# Side-chain swaps in a minibinder against Angel homolog 2

The target is Angel homolog 2 (Drosophila), from Percomorphaceae.

Target sequence: MSYNILSQELLQDNAYLYRHCDPGILPWNHRLPNLLAEIKQHDADILCLQEVQEDHYENQIKPALLTLGYQCEYKKRTGSKPDGCAIVFKSSRLSLLSSNPIEFLCPGDTLLDRDNVGLVLLLQPHDAASSSGRPTSICVANTHLLYNPRRGDIKLAQLAILLAEISRFSRPPNGSSSPVVLCGDFNSTPLSPLYRFLTTGRLNYSGLKIGSVSGQENSPRGQRLLPSPIWSHSLGIDHQCQYRNEPAAAASKEGASSEPSTPDPETKAEFKRLRIEHNLNLRSTYQHLLPPNGRPEITTHHSRTALTVDYIMYTPDTVTYPNGRGLHLLGRLSLVGQAELEEVNGLPNHHHSSDHLPLLARFRLCR

Starting binder sequence: MEELKFSTGLTVRLKREDGIVELEAIINGELVRRSKKLSSSSSSSSSNEPLFRLPVIDDSGEIQIFEIFN

Backbone model:
Amino acid sequence: MSYNILSQELLQDNAYLYRHCDPGILPWNHRLPNLLAEIKQHDADILCLQEVQEDHYENQIKPALLTLGYQCEYKKRTGSKPDGCAIVFKSSRLSLLSSNPIEFLCPGDTLLDRDNVGLVLLLQPHDAASSSGRPTSICVANTHLLYNPRRGDIKLAQLAILLAEISRFSRPPNGSSSPVVLCGDFNSTPLSPLYRFLTTGRLNYSGLKIGSVSGQENSPRGQRLLPSPIWSHSLGIDHQCQYRNEPAAAASKEGASSEPSTPDPETKAEFKRLRIEHNLNLRSTYQHLLPPNGRPEITTHHSRTALTVDYIMYTPDTVTYPNGRGLHLLGRLSLVGQAELEEVNGLPNHHHSSDHLPLLARFRLCR
Amino acid sequence: MEELKFSTGLTVRLKREDGIVELEAIINGELVRRSKKLSSSSSSSSSNEPLFRLPVIDDSGEIQIFEIFN
């Protein structure tokens, strides 16, 4: 399950977006019981939450989730930002192998100056142990990328960090690859260059403007082109969204130098091709179109927008890694279109206490 | 027979025999039975269309649709 629950502080700071709502449904004391009832009703084994306010998390949400049998991992946004990302899971069904919080803020980097975060867990299902004694894990990641429609450069750099961290934890150099479940609010639409990069593993950004990356606007405002390279060489992430392999450096001094080394000739040639890649092989759980007419699915709705920006991406079972396992999609909770949301006066409403809808999928872990 | 649990109070049972998928579920206290003949191109992992669409009324009276794949 993936759910952007709308933090109360962001609701209050952006109250003009919710003028269509009955004011009686906007207070946190109304919203929280409805959010918890949805979570309890769906009873997901793994839940990824976005816009989780830290005080609400510690005092109300985490205690309630513990009562429902969840183990909880949380990462607050950097600086004074009050909300963050959580991944919670049924401790009766899964064990935590590692918890890896990610800060996209890089001190001294002029591009990566925003407070967005991600969270990557390795989880071991209790029933997934093979008779050969080879343990199987699932790599679960959650994020909430930058909102600003005009800063697709920052979004792609944040995504590159996230994909590099997922690759590092899901693909150990001497172990079996883990299937990935990537959830979040990507602030990018299904026809966007960013979404195409996620689902195809490649993006040619020649002639791509920074305001056109996310597909959030019909008339994009970012008029400058994406720079080449998009992110600094000092970030240590290559054009394939992987950390550069330095075996002596891997055992040593993280942050010993942020000073960029001169790229090798192959790396320079690839940056000159204006191309980025990843090899995680991600499929969307949702097709973004509703039957019978192929109407757009909507994951977020308020007075100014009705878009798909929330996803559950996964490693499909059709992917042959030498020692990897995939996931088979068994079912999902259907989304709705703009017409259905307008009939109930948009989001939030009396039934849904967020301006996003929950995403729910069920998978089988394949051999 | 395969048993799937999607939400509290929604359990779906699937039986596959002779290219036919039979569904049995309890939805809002009522027994629902459906069947679908599989196409000759059916794949365990690559189907883009659900076999079944199950409307369920939740505790607040809203209709939720669950999509079931092969």

All structures and binding effects described here were computed rather than measured.

## K5Y

The first mutant carried K5Y in the binder's first strand, where K5 made a backbone hydrogen bond to target R362. In the model, the swap appeared to impair binding. Y5 kept that bond, but binder T8 lost its packing against target Q41. The bulky ring may have disturbed its neighbors without adding a contact of its own.

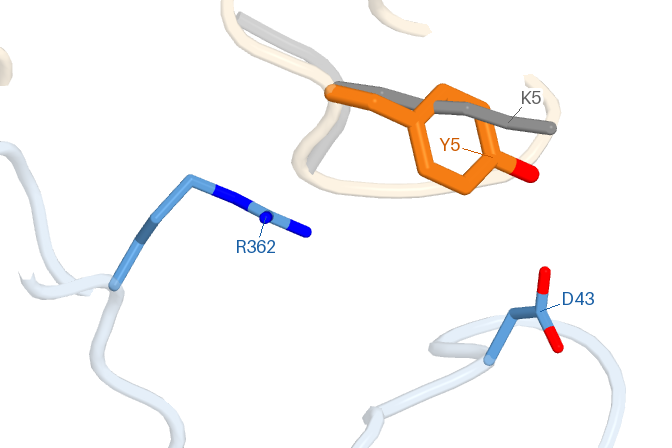
K5Y beside target D43 and R362, with the old side chain in gray, the new one in orange and target residues in blue. Only one of the repeated predictions is pictured each time, with dashes for its possible hydrogen bonds; only those that persist from model to model count as bonds in the text.

## F6Y

Binder F6, next along the strand, lay against target L330, G331 and R362. With F6Y, predicted affinity decreased. Tyrosine hydrogen-bonded to the backbone of L330 but no longer packed against that residue. Binder L4 also lost L330, and binder S60 lost its hydrogen bond to target H351. The added hydroxyl probably cost more in nonpolar packing than its bond repaid.

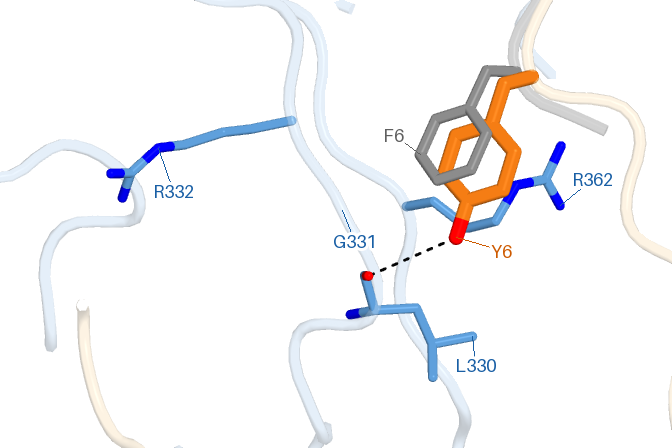
F6Y with target L330, G331, R332 and R362.

## E2D

E2D shortened a first-strand side chain that formed a salt bridge with target R364. The mutant was predicted to bind neither more tightly nor more loosely than the starting design. Aspartate preserved the bridge, suggesting that either acid could reach, although binder S60 lost its bond to target H351. The swap was not kept.

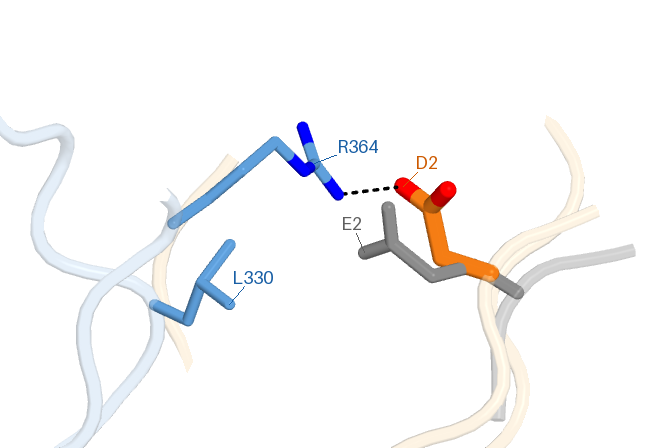
E2D with target L330 and R364.

## G9N

Binder G9, in the loop after the first strand, had no steady contact with the target. Modeled as G9N, the binder appeared to bind more strongly, and this mutant became the working design.

N9 itself only grazed target Q41, but its surroundings changed. Binder K5 gained a salt bridge to target D43, S7 packed against Q41, and D59 made a backbone hydrogen bond to Q41, while T8 lost one bond to the Q41 backbone. Replacing a flexible glycine may have settled the loop in a shape that served its neighbors.

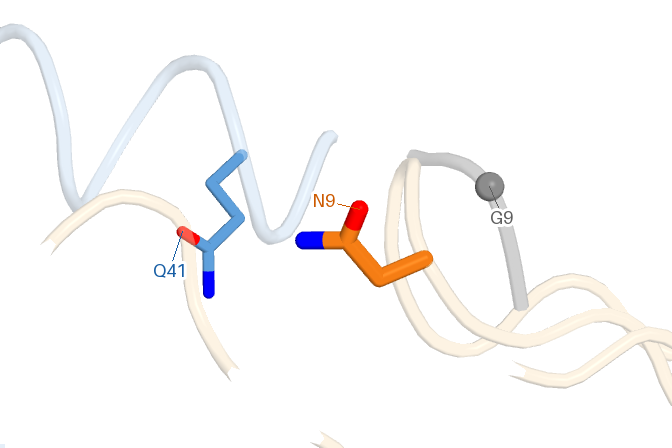
G9N with target Q41.

## N48Y

N48Y placed an aromatic ring at a binder loop position that rested against target Q287. Predicted affinity was maintained. Y48 touched both R283 and Q287 of the target and made a backbone hydrogen bond to the latter. The extra contact apparently contributed little, and N48 stayed.

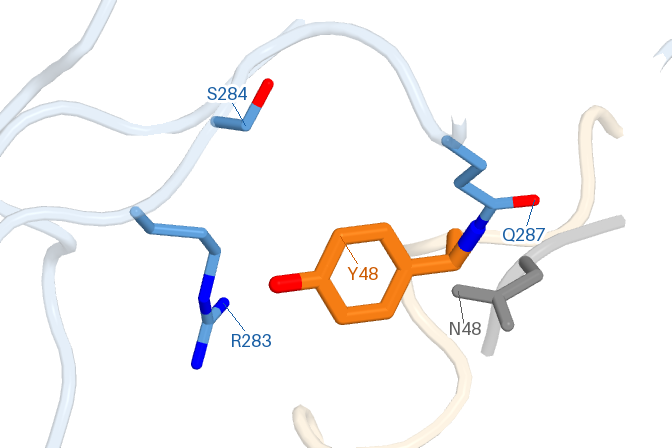
N48Y with target R283, S284 and Q287.

## E2D with N9 in place

E2D was next made in the working design, where binder E2 still paired with target R364. The result was expected to bind about as tightly as its parent. The salt bridge again survived, consistent with charge mattering more than length here. E2 was retained.

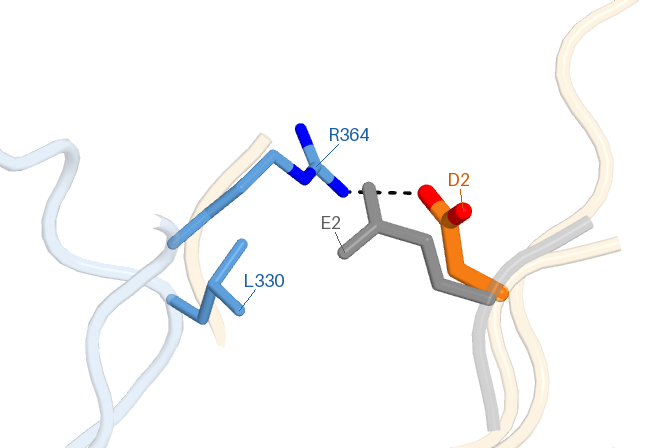
E2D with target L330 and R364.

## N48G and R53Q

This mutant combined N48G, at the loop contact with target Q287, and R53Q, in the binder's fifth strand, where the arginine only brushed target P291 and S334. Together they appeared to leave modeled binding unaffected.

G48 and Q53 made only faint contact with Q287 and P291, respectively. At target S334, binder I65 gained a backbone hydrogen bond and E67 lost its packing. Both original side chains seemed dispensable, but neither swap was adopted.

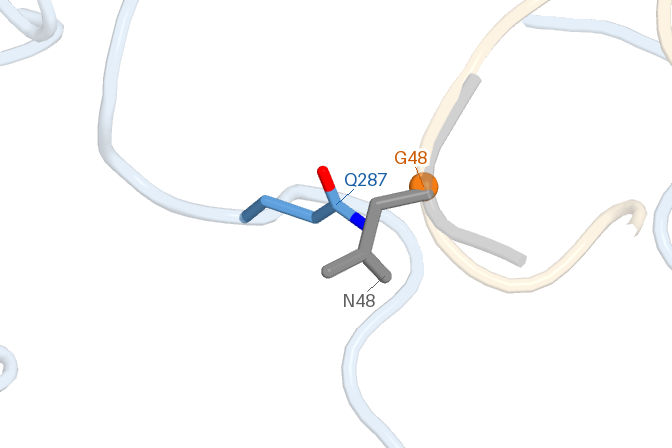
N48G with target Q287.

## K5T

K5T replaced a binder lysine that now made both a salt bridge to target D43 and a backbone hydrogen bond to target R362. Computed affinity held steady, and the working design was unchanged.

T5 kept the backbone bond but lost the bridge. Binder E2 gained contact with target L330, and I65 and E67 shifted at target S334 as in the previous mutant. The charge thus seemed optional. Threonine is compact and suits strands, which may explain why it was tolerated where tyrosine was not.

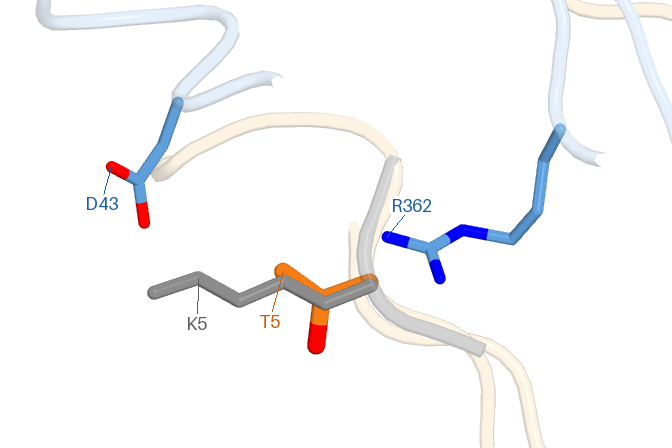
K5T with target D43 and R362.

## S7D

Binder S7, in the first strand, lay against target Q41. S7D likely made the binder neither tighter nor looser in the prediction. D7 packed against and hydrogen-bonded to both Q41 and H42 of the target. Binder F6 also gained contact with target L330, and T8 regained its bond to the Q41 backbone. These additions did not explain the flat result, though removing water from a carboxylate can offset new bonds. The swap was set aside.

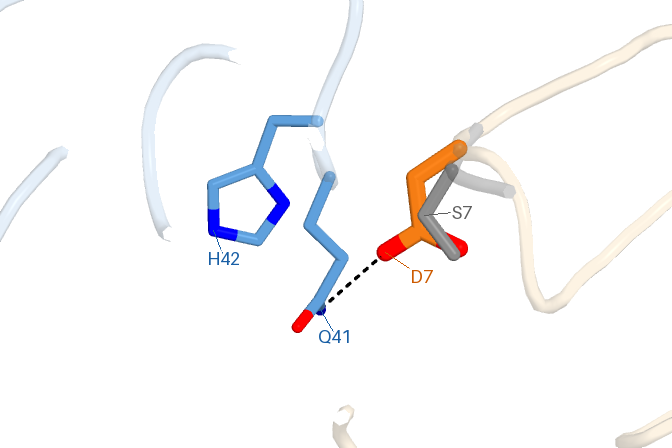
S7D with target Q41 and H42.

## L4P

L4P put proline into the first strand, where leucine touched target L330 and R362. The modeled swap appeared to weaken binding. P4 reached only R362. Although binder T8 regained a bond to the target's Q41 backbone, E2 lost its salt bridge to R364, S7 its contact with Q41, and S60 its bond to H351. Proline lacks an amide hydrogen and restricts the backbone, so it probably distorted the strand as well as removing leucine's packing.

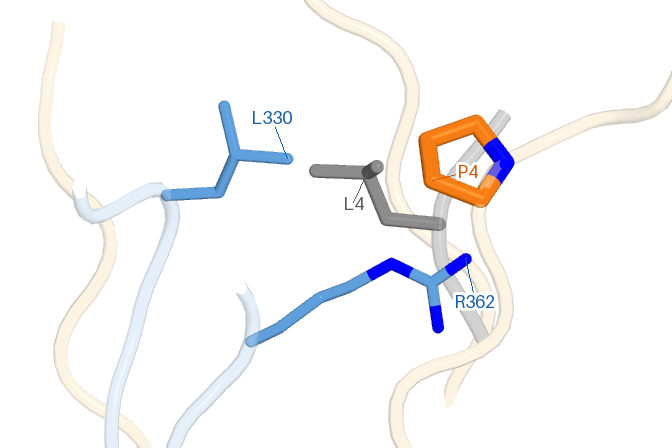
L4P with target L330 and R362.

## F6R and E67V

F6R replaced the binder ring lying against target G331 and R362. E67V, in the sixth strand, replaced a glutamate that touched target R332 and S334 and held R332 through both a salt bridge and a backbone hydrogen bond. Predicted affinity fell sharply, and the mutant was discarded.

It could not be placed reliably on the target, so its contacts were unknown. Adding a positive charge and removing a negative one near two target arginines plausibly caused repulsion, but neither swap could be blamed individually.

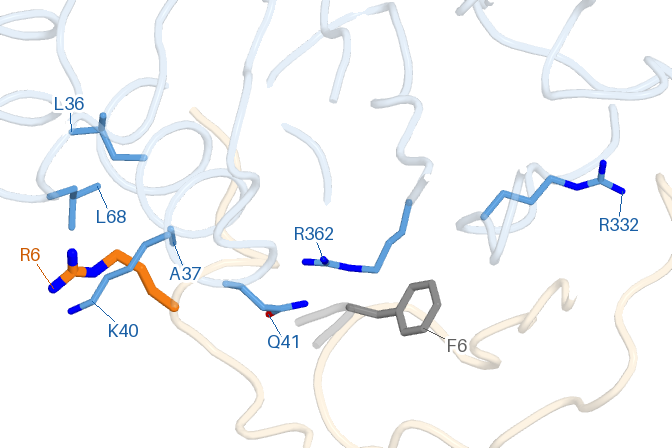
F6R, laid onto the earlier design's pose, with target residues including K40, Q41, R332 and R362.

## T8N

Binder T8, in the loop beside N9, rested against target Q41 and shared a backbone hydrogen bond with it. T8N was predicted to give a tighter binder and became the working design.

N8 kept both interactions, added a hydrogen bond to the backbone of target K40, and touched target D43. Binder F6 gained contact with target L330, S7 moved from Q41 to H42, and L4 lost R362. Asparagine's amide probably suited the backbone groups available at this end of the target helix.

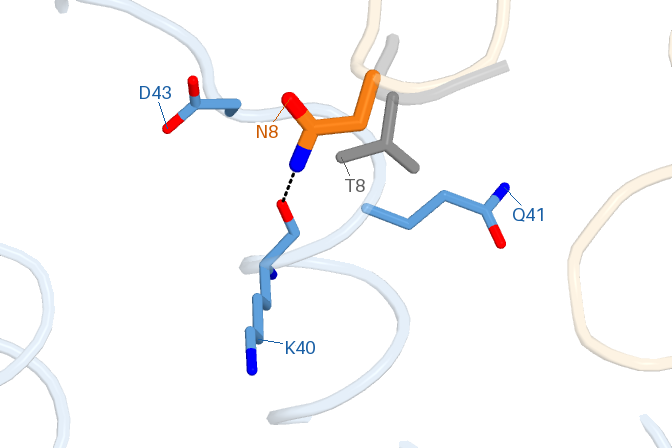
T8N with target K40, Q41 and D43.

## S7D and D58N

S7D returned, now paired with D58N in the binder's fifth strand. Beforehand, S7 touched target H42 and D58 touched target Q41. The pair appeared to enhance modeled binding, and both swaps entered the working design.

D7 added a hydrogen bond to H42, while N58 retained only slight contact with Q41. Removing one acid may have made another easier to accommodate nearby. However, S7D alone had been neutral before N8 was present, and D58N was never tested alone, so the gain could not be assigned to either.

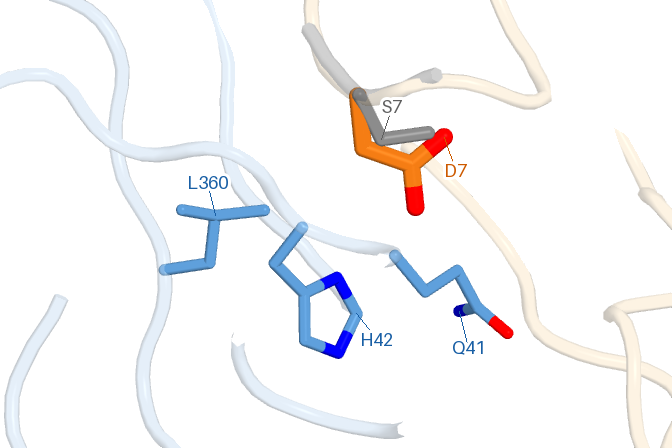
S7D with target Q41, H42 and L360.

## D59H and F66E

D59H altered a binder loop residue that touched target Q41 and bonded to it through the backbone. F66E replaced a sixth-strand ring resting on target L333. The mutant's computed affinity decreased, and both swaps were dropped.

H59 kept the backbone bond, added another hydrogen bond to Q41, and reached target A37 and E38. E66 traded L333 for a salt bridge to target R362. Binder F6 gained a backbone bond to R362 but lost L330, D7 lost its bond to H42, and N8 its packing against Q41. Lost nonpolar contact and a disturbed loop may have outweighed the gains, though the swaps were not separated.

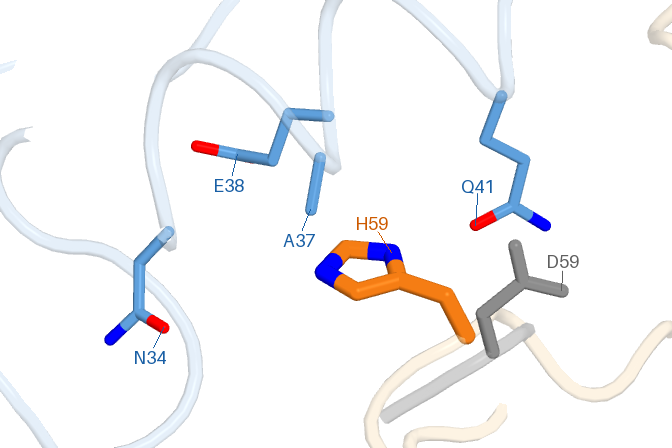
D59H with target N34, A37, E38 and Q41.

## S60N and Q64L

S60N changed a binder loop serine that hydrogen-bonded to target H351, and Q64L changed a sixth-strand glutamine lying against target L333. The combination was expected to bind more loosely than the working design and was not kept.

N60 touched H351 and bonded to its backbone, while L64 still met L333. Binder D7 gained contact with target Q41 as D59 lost its packing there. These small changes offered no clear explanation.

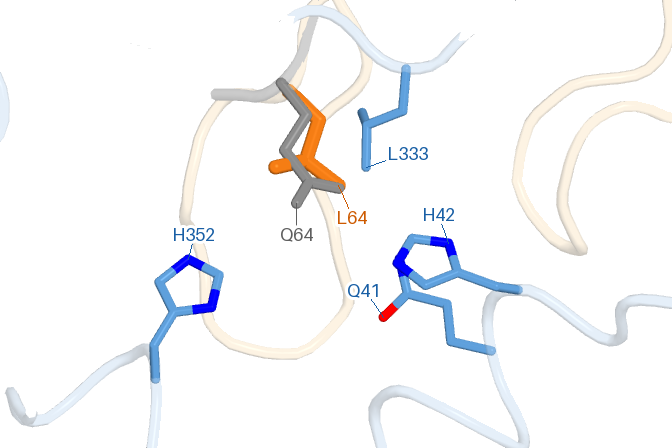
Q64L with target Q41, H42, L333 and H352.

## N70A

N70A trimmed the binder's C-terminal residue, which made a backbone hydrogen bond to target H328. In the model, binding appeared unaffected. A70 scarcely reached H328, suggesting that this terminal bond contributed little. N70 remained.

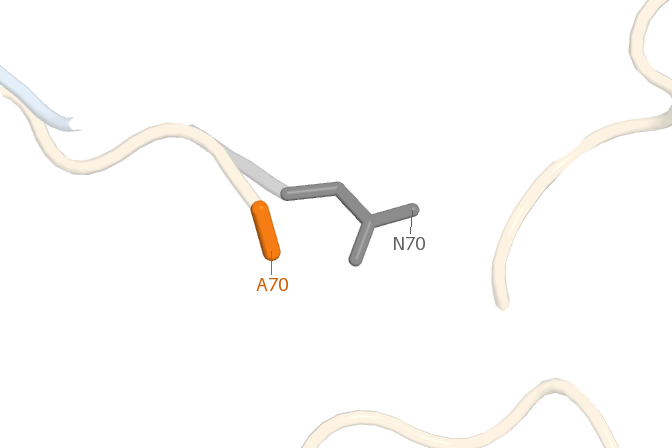
N70A, with no target residue close enough to be drawn.

## The resulting design

The best design carried S7D, T8N, G9N and D58N. It was predicted to bind far better than the starting design, with a confidently modeled interface.

Final binder sequence: MEELKFDNNLTVRLKREDGIVELEAIINGELVRRSKKLSSSSSSSSSNEPLFRLPVINDSGEIQIFEIFN

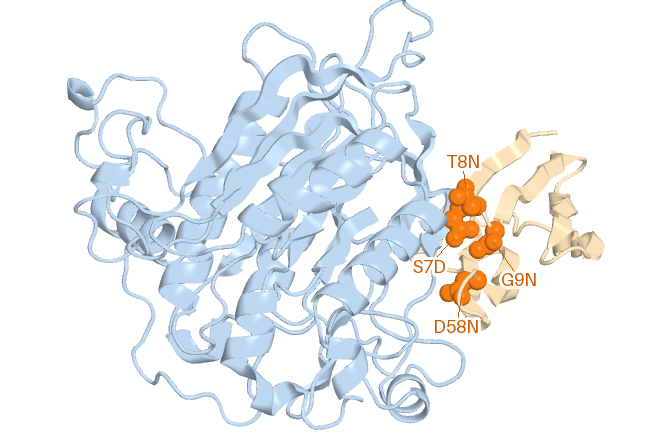
The final complex, with the target in pale blue, the binder in pale orange and side chains that differ from the start as orange spheres.

## What the target wants from a binder

The predictions favored two binder strands laid against target L329 to S334 and R362. Backbone hydrogen bonds came from binder positions 5, 65, 67 and 69. Nonpolar L4, F6, F66 and F69 covered target L330, G331 and L333, while acids at binder positions 2 and 67 paired with target R364 and R332. Among these side chains, single swaps supported leucine at 4, phenylalanine at 6, and either acid at 2.

The predicted gains arose around target K40 to D43, which favored small polar side chains: asparagines at binder positions 8 and 9, and D7 together with N58. Lysine or threonine served at position 5, and positions 48, 53 and 70 tolerated the swaps tried.

The models disfavored proline at binder position 4 and tyrosine at 5 or 6. They also disfavored the pairs D59H with F66E, S60N with Q64L and, most strongly, F6R with E67V. Extra contacts alone did not ensure a predicted gain, particularly when they displaced existing nonpolar packing.